# Designing a minibinder against bacterial thioredoxin

The target is a bacterial thioredoxin: MAGIQDVSSQAFDAVIRDSQVPVLVDFWADWCAPCKAMEPMLEEMNQLLGGRVRFVKVNVDEARQIAIRYQIQSVPTLLVFQAGRPVDTITGVPPRFTLRDRIEKHVL

The starting binder is: SLEEKLKRILEIMKEAKKEVEKIPEDLEDEEELKKRYKKIAERIAKGLEEEGLPISPEKAMDLYFSIMNAPYVVNGKPVSVLERVEIAVKKVLQ

A model of the two together, with the target as the first chain:
């Protein structure tokens, strides 16, 4: 299945506000090798949880005002949003079971 | 000094990386993986407590991933490794 939607700075607020499920936002950059290494794991999570969690990604170099607003100082950083507010932050590349468990905490 | 504390934290993380690297890449037994990561997390937490950062093993492991696997961005450029440690520690303490 095609990957996780890249969201522009213009669309970001609507995606977060309008989602009826938690939104996992993958903050990444073109120069970030760990970000690219994590993509298969995130795609797998999207296949497992995509109806219950919305996965999107934001390029920190293209959407700098979003990255600044949420104090994104390193990549990869995953933010989980619920009801328009950040509820969890995962920085770096954890093992798959850690990522799955952390995301599942916010489903329901 | 702050710099010396940050260097000691970095050394704790480098030692933990050696233990993470001992985990076979093809290990699929989730219970065994959790057990191995739990032991590593507990060792990191103990080392951090001795440095004045008494945080849970779960947060200690989050700090490890933040420092060892996440280049930091300041205006589109990575920062030094010690700056990464300082930023990550400050976030965990918030």
């Amino acid at each position: 299945m095609a990957g996780i939607q890249d969201v522009s700075s213009q669309a970001f607020d609507a995606v977060i506000r309008d989602s009826q499920v938690p939104v996992l936002v993958d903050f990444w950059a073109d120069w970030c090798a760990p970000c690219k290494a994590m993509e298969p794991m995130l795609e797998e999570m999207n296949q497992l949880l995509g109806g219950r969690v919305r996965f999107v990604k934001v390029n920190v170099d293209e959407a700098r005002q979003i990255a600044i607003r949420y104090q994104i100082q390193s990549v990869p950083t995953l933010l989980v949003f619920q009801a328009g507010r950040p509820v969890d932050t995962i920085t770096g590349v954890p093992p798959r079971f850690t990522l799955r468990d952390r995301i599942e905490k916010h489903v329901l | 000094s702050l710099e010396e504390k940050l260097k000691r934290i970095l050394e704790i993380m480098k030692e933990a990386k050696k233990e993470v690297e001992k985990i076979p890449e093809d290990l699929e037994d989730e219970e065994e993986l959790k057990k191995r990561y739990k032991k590593i997390a507990e060792r990191i937490a103990k080392g951090l407590e001795e440095e004045g950062l008494p945080i849970s093993p779960e947060k200690a492991m989050d700090l490890y991933f933040s420092i060892m696997n996440a280049p930091y961005v300041v205006n589109g450029k990575p920062v030094s490794v010690l700056e990464r440690v300082e930023i990550a520690v400050k976030k965990v303490l918030q």

Every structure and binding outcome here comes from computation, not experiment.

## Design 1: Val74Pro

Against the starting binder, the Val74Pro variant wins on predicted affinity. Neither valine nor proline makes steady target contact from this binder loop position, so contacts don't explain the gain, though proline may stiffen the loop. This design becomes the template, meaning the best so far and the base for further changes.

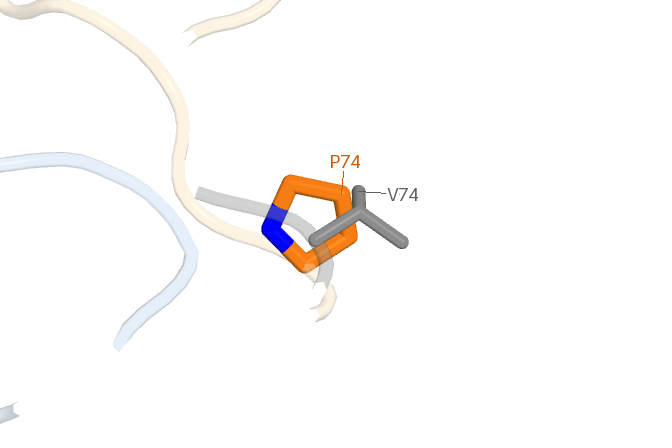
Val74Pro, with no target residue close enough to draw; close-ups show the old side chain in gray, the new one in orange and target residues in blue. Here and below, any dashes link polar atoms that lie close in one sampled model; the discussion ignores those that don't recur across predictions.

## Design 2: Ala70Trp and Ile87His

The complex with the Ala70Trp/Ile87His variant is predicted to be weaker than the template's. Binder Ala70, in the same loop, only grazes the target's Ser74 to Pro76, Thr91 and Gly92. Tryptophan instead rests against target Trp31 and Pro34 and forms a backbone hydrogen bond with Val75.

In binder helix 4, His87 keeps isoleucine's packing against target Gln73 and adds a hydrogen bond to it, while binder Ser66 gains one to target Thr91. The indole may be too bulky despite these additions, but neither change can be blamed separately. Both are dropped.

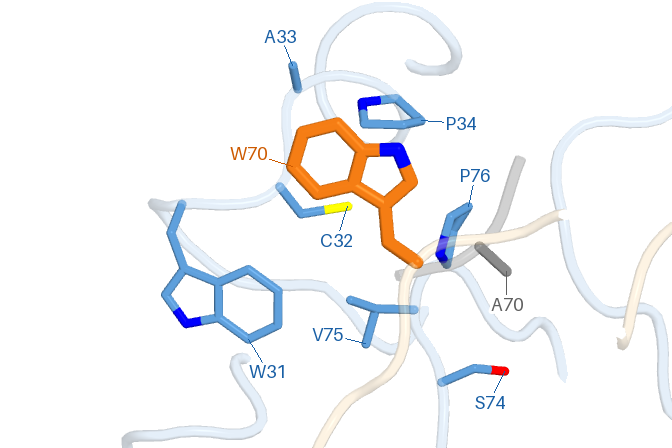
Ala70Trp beside target Trp31, Pro34 and Val75.

## Design 3: Phe65Ser

With Phe65Ser, predicted affinity falls below the template's. Phe65, in binder helix 3, lies against target Val93, Pro94 and Pro95, a nonpolar surface well suited to an aromatic ring. Small, polar serine hardly reaches that stretch, and the lost packing probably accounts for the drop. Phenylalanine stays.

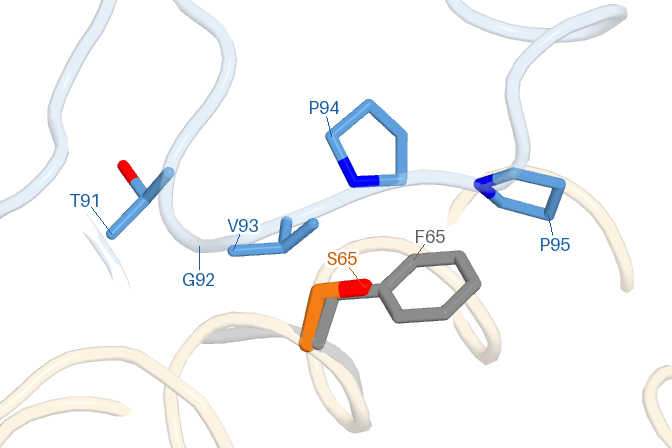
Phe65Ser beside target Val93, Pro94 and Pro95.

## Design 4: Glu30Asp

Glu30Asp behaves as a poorer binder than the template in the prediction. Glu30, in binder helix 2, both packs against target Phe97 and forms a salt bridge with Arg100. Aspartate, one methylene shorter, pairs with Arg96 as well as Arg100 but loses Phe97. This suggests that glutamate's length matters alongside its charge, and it is kept.

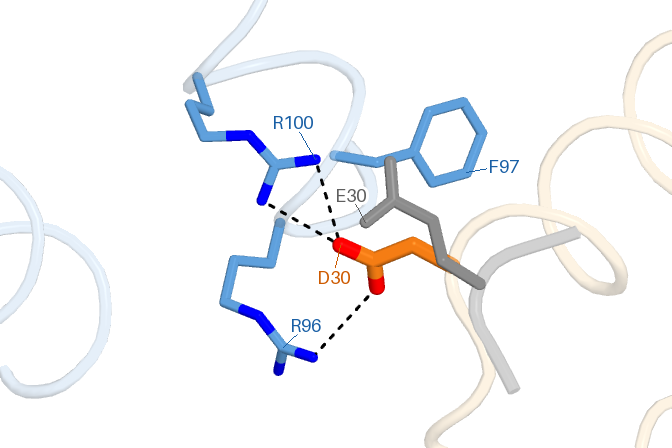
Glu30Asp with target Arg96, Phe97 and Arg100.

## Design 5: Phe65Val

Once Phe65Val is made, the predicted interaction is severely undermined. The ring that covers target Val93, Pro94 and Pro95 is gone, and the model finds no reliable placement for the binder, so there are no new contacts to inspect. Valine is nonpolar, but it is short and less suited to a helix, so hydrophobicity alone seems insufficient. The template is unchanged.

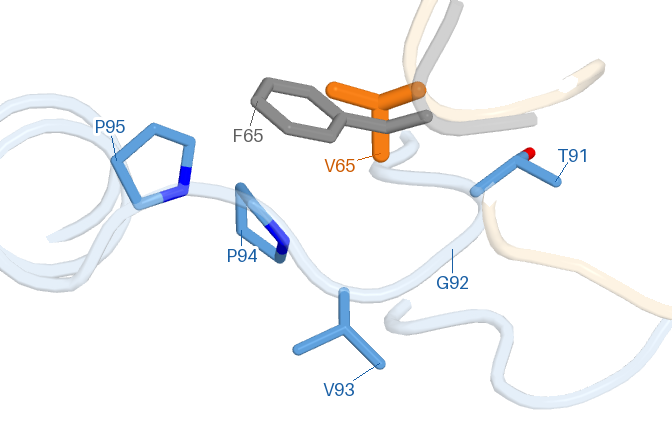
Phe65Val alongside target residues Thr91 to Pro95.

## Design 6: Lys34Arg and Ile87Thr

The Lys34Arg/Ile87Thr variant roughly ties with the template on predicted affinity. In binder helix 2, arginine does what lysine does: it lies against target Phe97 and pairs with Asp101, close to the like-charged Arg100. Both offer a long aliphatic stem with a positive tip. Binder Thr87 only brushes target Gln73, where isoleucine packs against it. Neither change is carried forward.

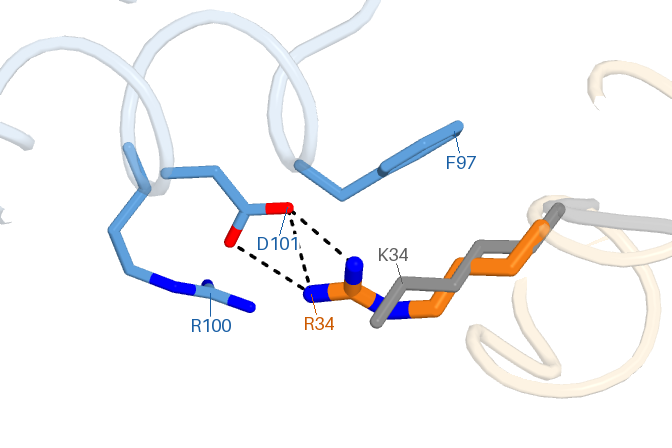
Lys34Arg with target Phe97, Arg100 and Asp101.

## Design 7: Asn69Ser and Tyr72Phe

The Asn69Ser/Tyr72Phe variant is predicted to bind more tightly than the template. Both changes sit in the binder loop. In the template, Asn69 makes only glancing contacts, including target Gly92 and Val93, whereas serine packs against Val93 and hydrogen-bonds to its backbone. Binder Tyr72 lies on target Gln73 and Ser74, while phenylalanine meets Trp31 and forms a backbone hydrogen bond with Val75.

A compact polar group plausibly fits well against the exposed backbone, and a nonpolar ring suits tryptophan, but the credit can't be divided. Both changes enter the template.

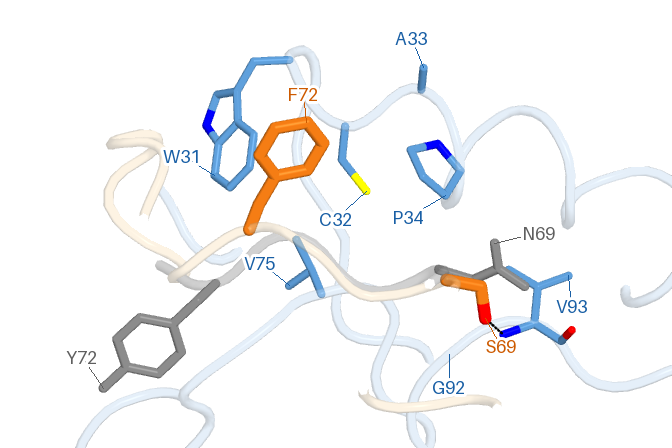
Tyr72Phe and Asn69Ser with target Trp31, Val75 and Val93.

## Design 8: Ala70Leu

Ala70Leu lowers predicted affinity relative to the template. Alanine rests here on target Thr91, while leucine reaches Trp31, Cys32 and Pro34 and makes a backbone hydrogen bond with Val75. The binder shifts, and its Phe72 picks up target Val60 and Ala67. Binder Ser69 loses both its packing and its hydrogen bond at target Val93, bonding to Ser74 instead. Making room for leucine seems to cost more than it earns, so alanine remains.

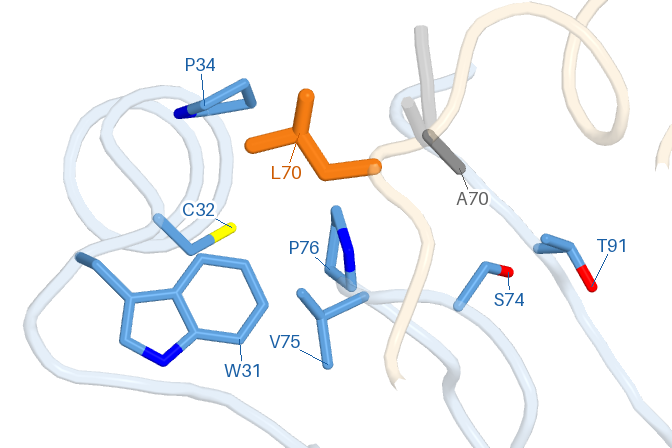
Ala70Leu near target Trp31, Cys32, Pro34 and Thr91.

## Design 9: Phe65Val and Lys91Asn

Phe65Val with Lys91Asn comes out as a weaker predicted binder than the template. This time binder Val65 can be placed, contacting target Gly92, Val93 and Pro94 but missing Pro95, which phenylalanine reaches. In binder helix 4, Lys91 skims target Gln71 and Thr89, and asparagine only skims Gln73.

The missing ring is the likely cause. The loss is milder than in design 5, but the template also differs, so that can't be credited to Asn91. Neither change is kept.

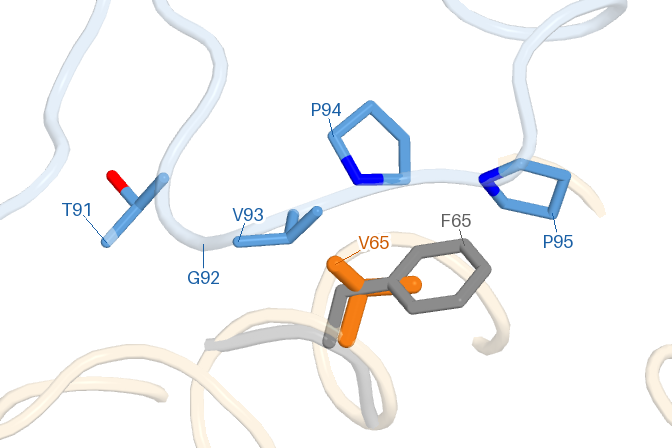
Phe65Val beside target Gly92, Val93, Pro94 and Pro95.

## Design 10: Asp62Asn and Ser69Ile

Once Asp62Asn and Ser69Ile are made, the modelled interaction is far weaker than the template's, with no dependable binding arrangement. Asparagine removes the charge that lets Asp62, in binder helix 3, pair with target Arg102. Isoleucine replaces binder Ser69's hydroxyl with a bulky nonpolar branch next to the backbone of target Val93. Either could be costly, and both are discarded.

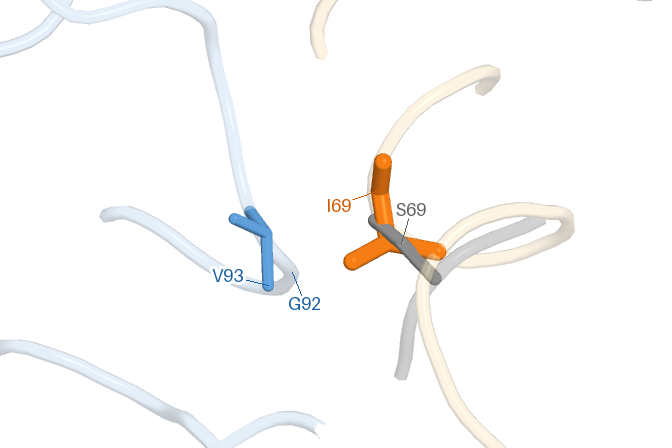
Ser69Ile near target Gly92 and Val93, with the variant laid onto the earlier design's pose.

## Design 11: Ile87Val

Ile87Val is about level with the template on predicted affinity. The shorter side chain in binder helix 4 reduces packing against target Gln73 to a light touch. Together with the threonine in design 6, this suggests that the contact contributes little. The template keeps isoleucine.

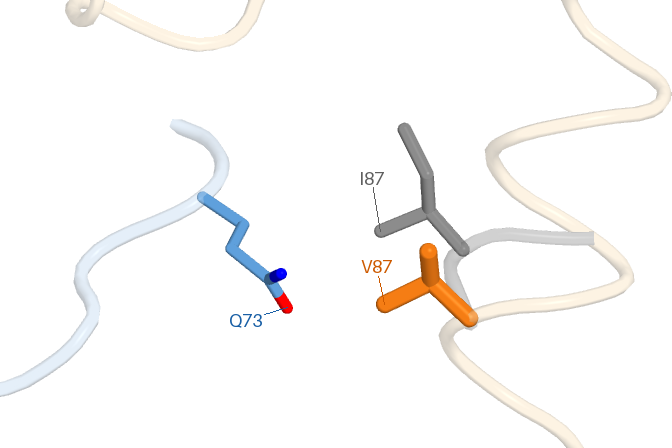
Ile87Val next to target Gln73.

## Design 12: Pro71Asn

The Pro71Asn variant is expected to bind more tightly than the template. In the template's loop, Pro71 just grazes target Pro34 and Val75. Asparagine packs against Trp31 and Pro34 and makes a backbone hydrogen bond with Val75, and binder Phe72 gains contact with target Ser74. Removing proline's ring frees the backbone and supplies an amide NH, which may help the loop settle against the target. Asn71 joins the template.

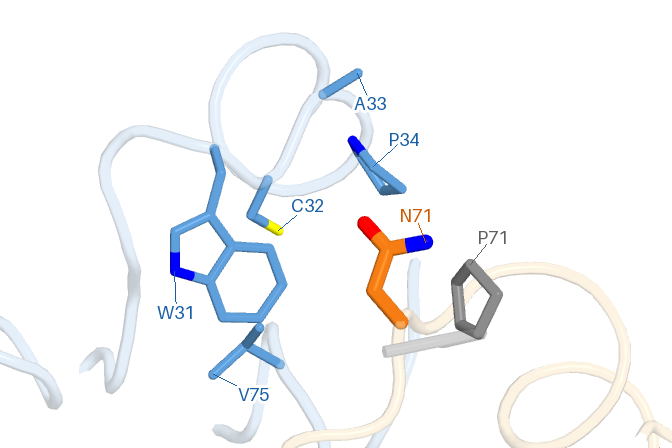
Pro71Asn with target Trp31, Pro34 and Val75.

## Design 13: Ala70Asp

With Ala70Asp, predicted affinity drops far below the template's. Alanine's light contacts around target Val75 and Thr91 give way to a backbone hydrogen bond with Val75, and the carboxylate finds no salt bridge. Binder Phe72 and Pro74 gain target Trp31 and Ala67, respectively, but binder Ser69 loses its hold on target Val93 and binder Asn71 leaves target Pro34. An unpaired charge in a snug spot probably disrupts the loop's fit. Alanine is retained.

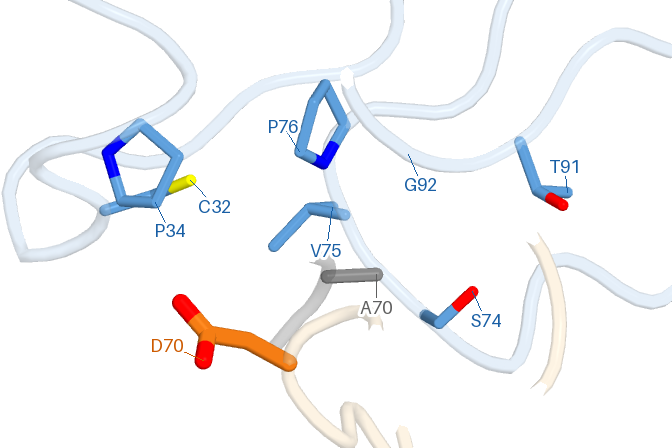
Ala70Asp among target Pro34, Val75, Pro76 and Thr91.

## Design 14: Ala70Leu

On the Asn71 template, Ala70Leu behaves as a much poorer predicted binder. Leucine again trades alanine's light contacts for target Trp31, Cys32 and Pro34 and a backbone bond with Val75. Binder Phe72 gains target Trp31 and Val60, plus a backbone bond with Gln73.

As with aspartate, though, binder Ser69 lets go of target Val93 and binder Asn71 loses target Pro34. Since leucine is uncharged, size or shape also seems to matter here. The template stands.

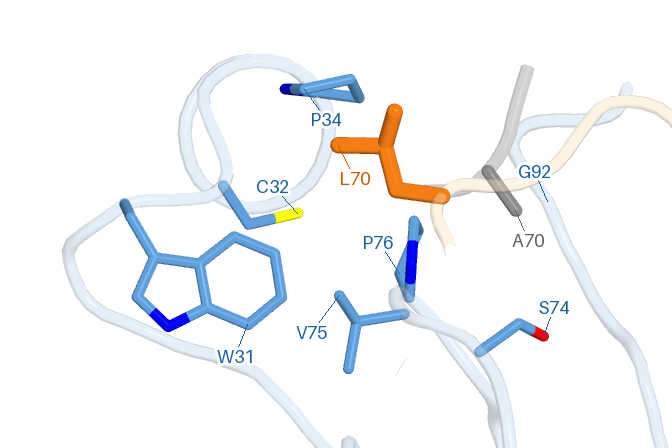
Ala70Leu with target Trp31, Cys32, Pro34 and Val75.

## Design 15: Ala70Val and Phe72Met

With Ala70Val and Phe72Met, the predicted interaction stays about as strong as the template's. Valine packs against target Ser74, Val75 and Thr91, which alanine only brushes. Methionine keeps phenylalanine's contact with target Ser74 and adds Gln73. Compact valine seems to fit in alanine's place, unlike the other replacements, although the two changes could be offsetting each other. Neither is adopted.

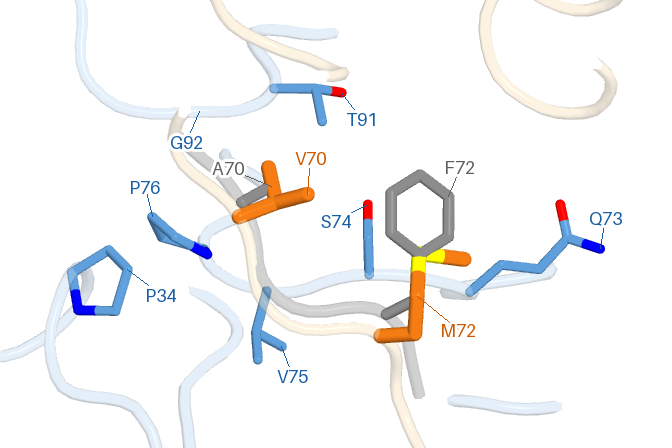
Ala70Val and Phe72Met with target Gln73, Ser74, Val75 and Thr91.

## Design 16: Gly76Glu and Arg84Gln

Against the template, the Gly76Glu/Arg84Gln variant wins on predicted affinity. Neither binder position, 76 in the loop or 84 in helix 4, contacts the target steadily before or after. Elsewhere, target Gln73 gains packing from binder Phe72 and loses it from binder Ile87. That exchange doesn't clearly explain the gain, which might reflect loop shape or the binder's more negative charge. Both changes go into the template.

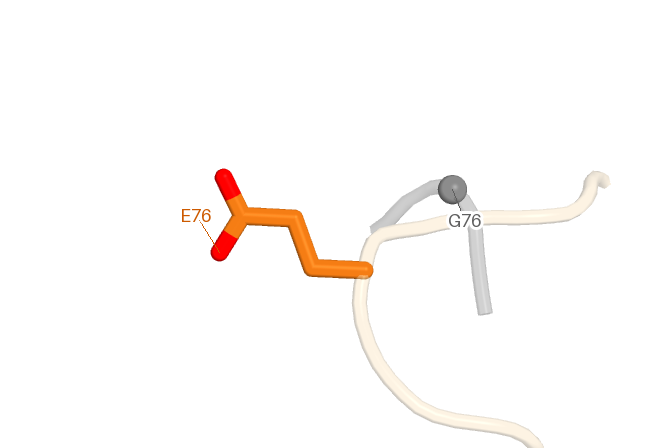
Gly76Glu, with the old binder laid onto the new pose and no target residue near enough to draw.

## Design 17: Glu30Leu and Phe65Gly

The Glu30Leu/Phe65Gly variant is predicted to bind far less tightly than the template, and no trustworthy complex emerges. Leucine cannot reproduce binder Glu30's salt bridge with target Arg100. Glycine removes the ring that covers target Val93 to Pro95 and may also loosen binder helix 3. Earlier losses at both positions make each a plausible contributor, and both changes are dropped.

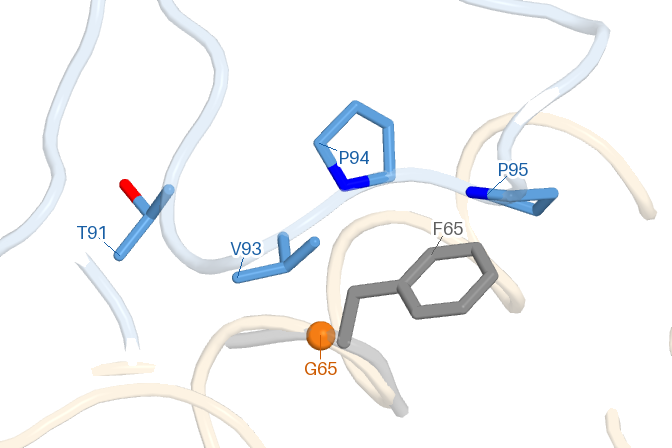
Phe65Gly beside target Val93, Pro94 and Pro95.

## The resulting binder

Design 16 is the best overall, with a confidently modelled interface and far better predicted binding than the start. It carries Asn69Ser, Pro71Asn, Tyr72Phe, Val74Pro, Gly76Glu and Arg84Gln.

Its sequence is: SLEEKLKRILEIMKEAKKEVEKIPEDLEDEEELKKRYKKIAERIAKGLEEEGLPISPEKAMDLYFSIMSANFVPNEKPVSVLEQVEIAVKKVLQ

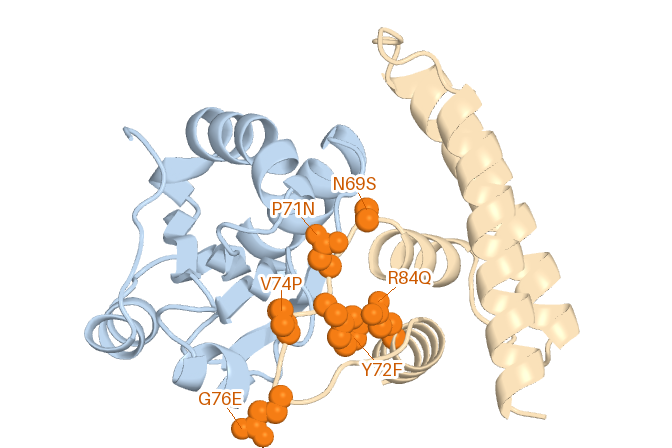
The whole final complex, with the target in pale blue, the binder in pale orange and side chains that differ from the start as orange spheres.

## What this target wants from a binder

The predictions favor a large nonpolar ring at binder position 65, covering target Val93, Pro94 and Pro95. Every design with a smaller residue there fares worse.

Around target Phe97, the modelled interface uses binder Glu30, Leu33, Lys34 and Tyr37, though Leu33 and Tyr37 are never varied. Glutamate is preferred to aspartate at 30, where it reaches both Phe97 and Arg100. Lysine, or apparently arginine, serves at 34 opposite target Asp101. Binder Asp62 pairs with target Arg102 and looks worth keeping, although it is never changed alone.

In the binder loop, the favored combination is a small polar Ser69 at the backbone of target Val93, a compact Ala70, Asn71 against target Pro34 and Val75, and a nonpolar residue at 72 by target Gln73 and Ser74. In the final model, binder Val73 and Lys91 also hydrogen-bond with target Gln73, and binder Pro74 rests on target Trp31. Binder position 87 tolerates smaller side chains, while Glu76 and Gln84 help as a pair without steady target contact.

The predictions argue against shrinking binder positions 30 and 65, and against putting leucine, aspartate or probably tryptophan at 70. New contacts at that position appear to be a poor trade when they pull the rest of the loop off target Val93 and Pro34.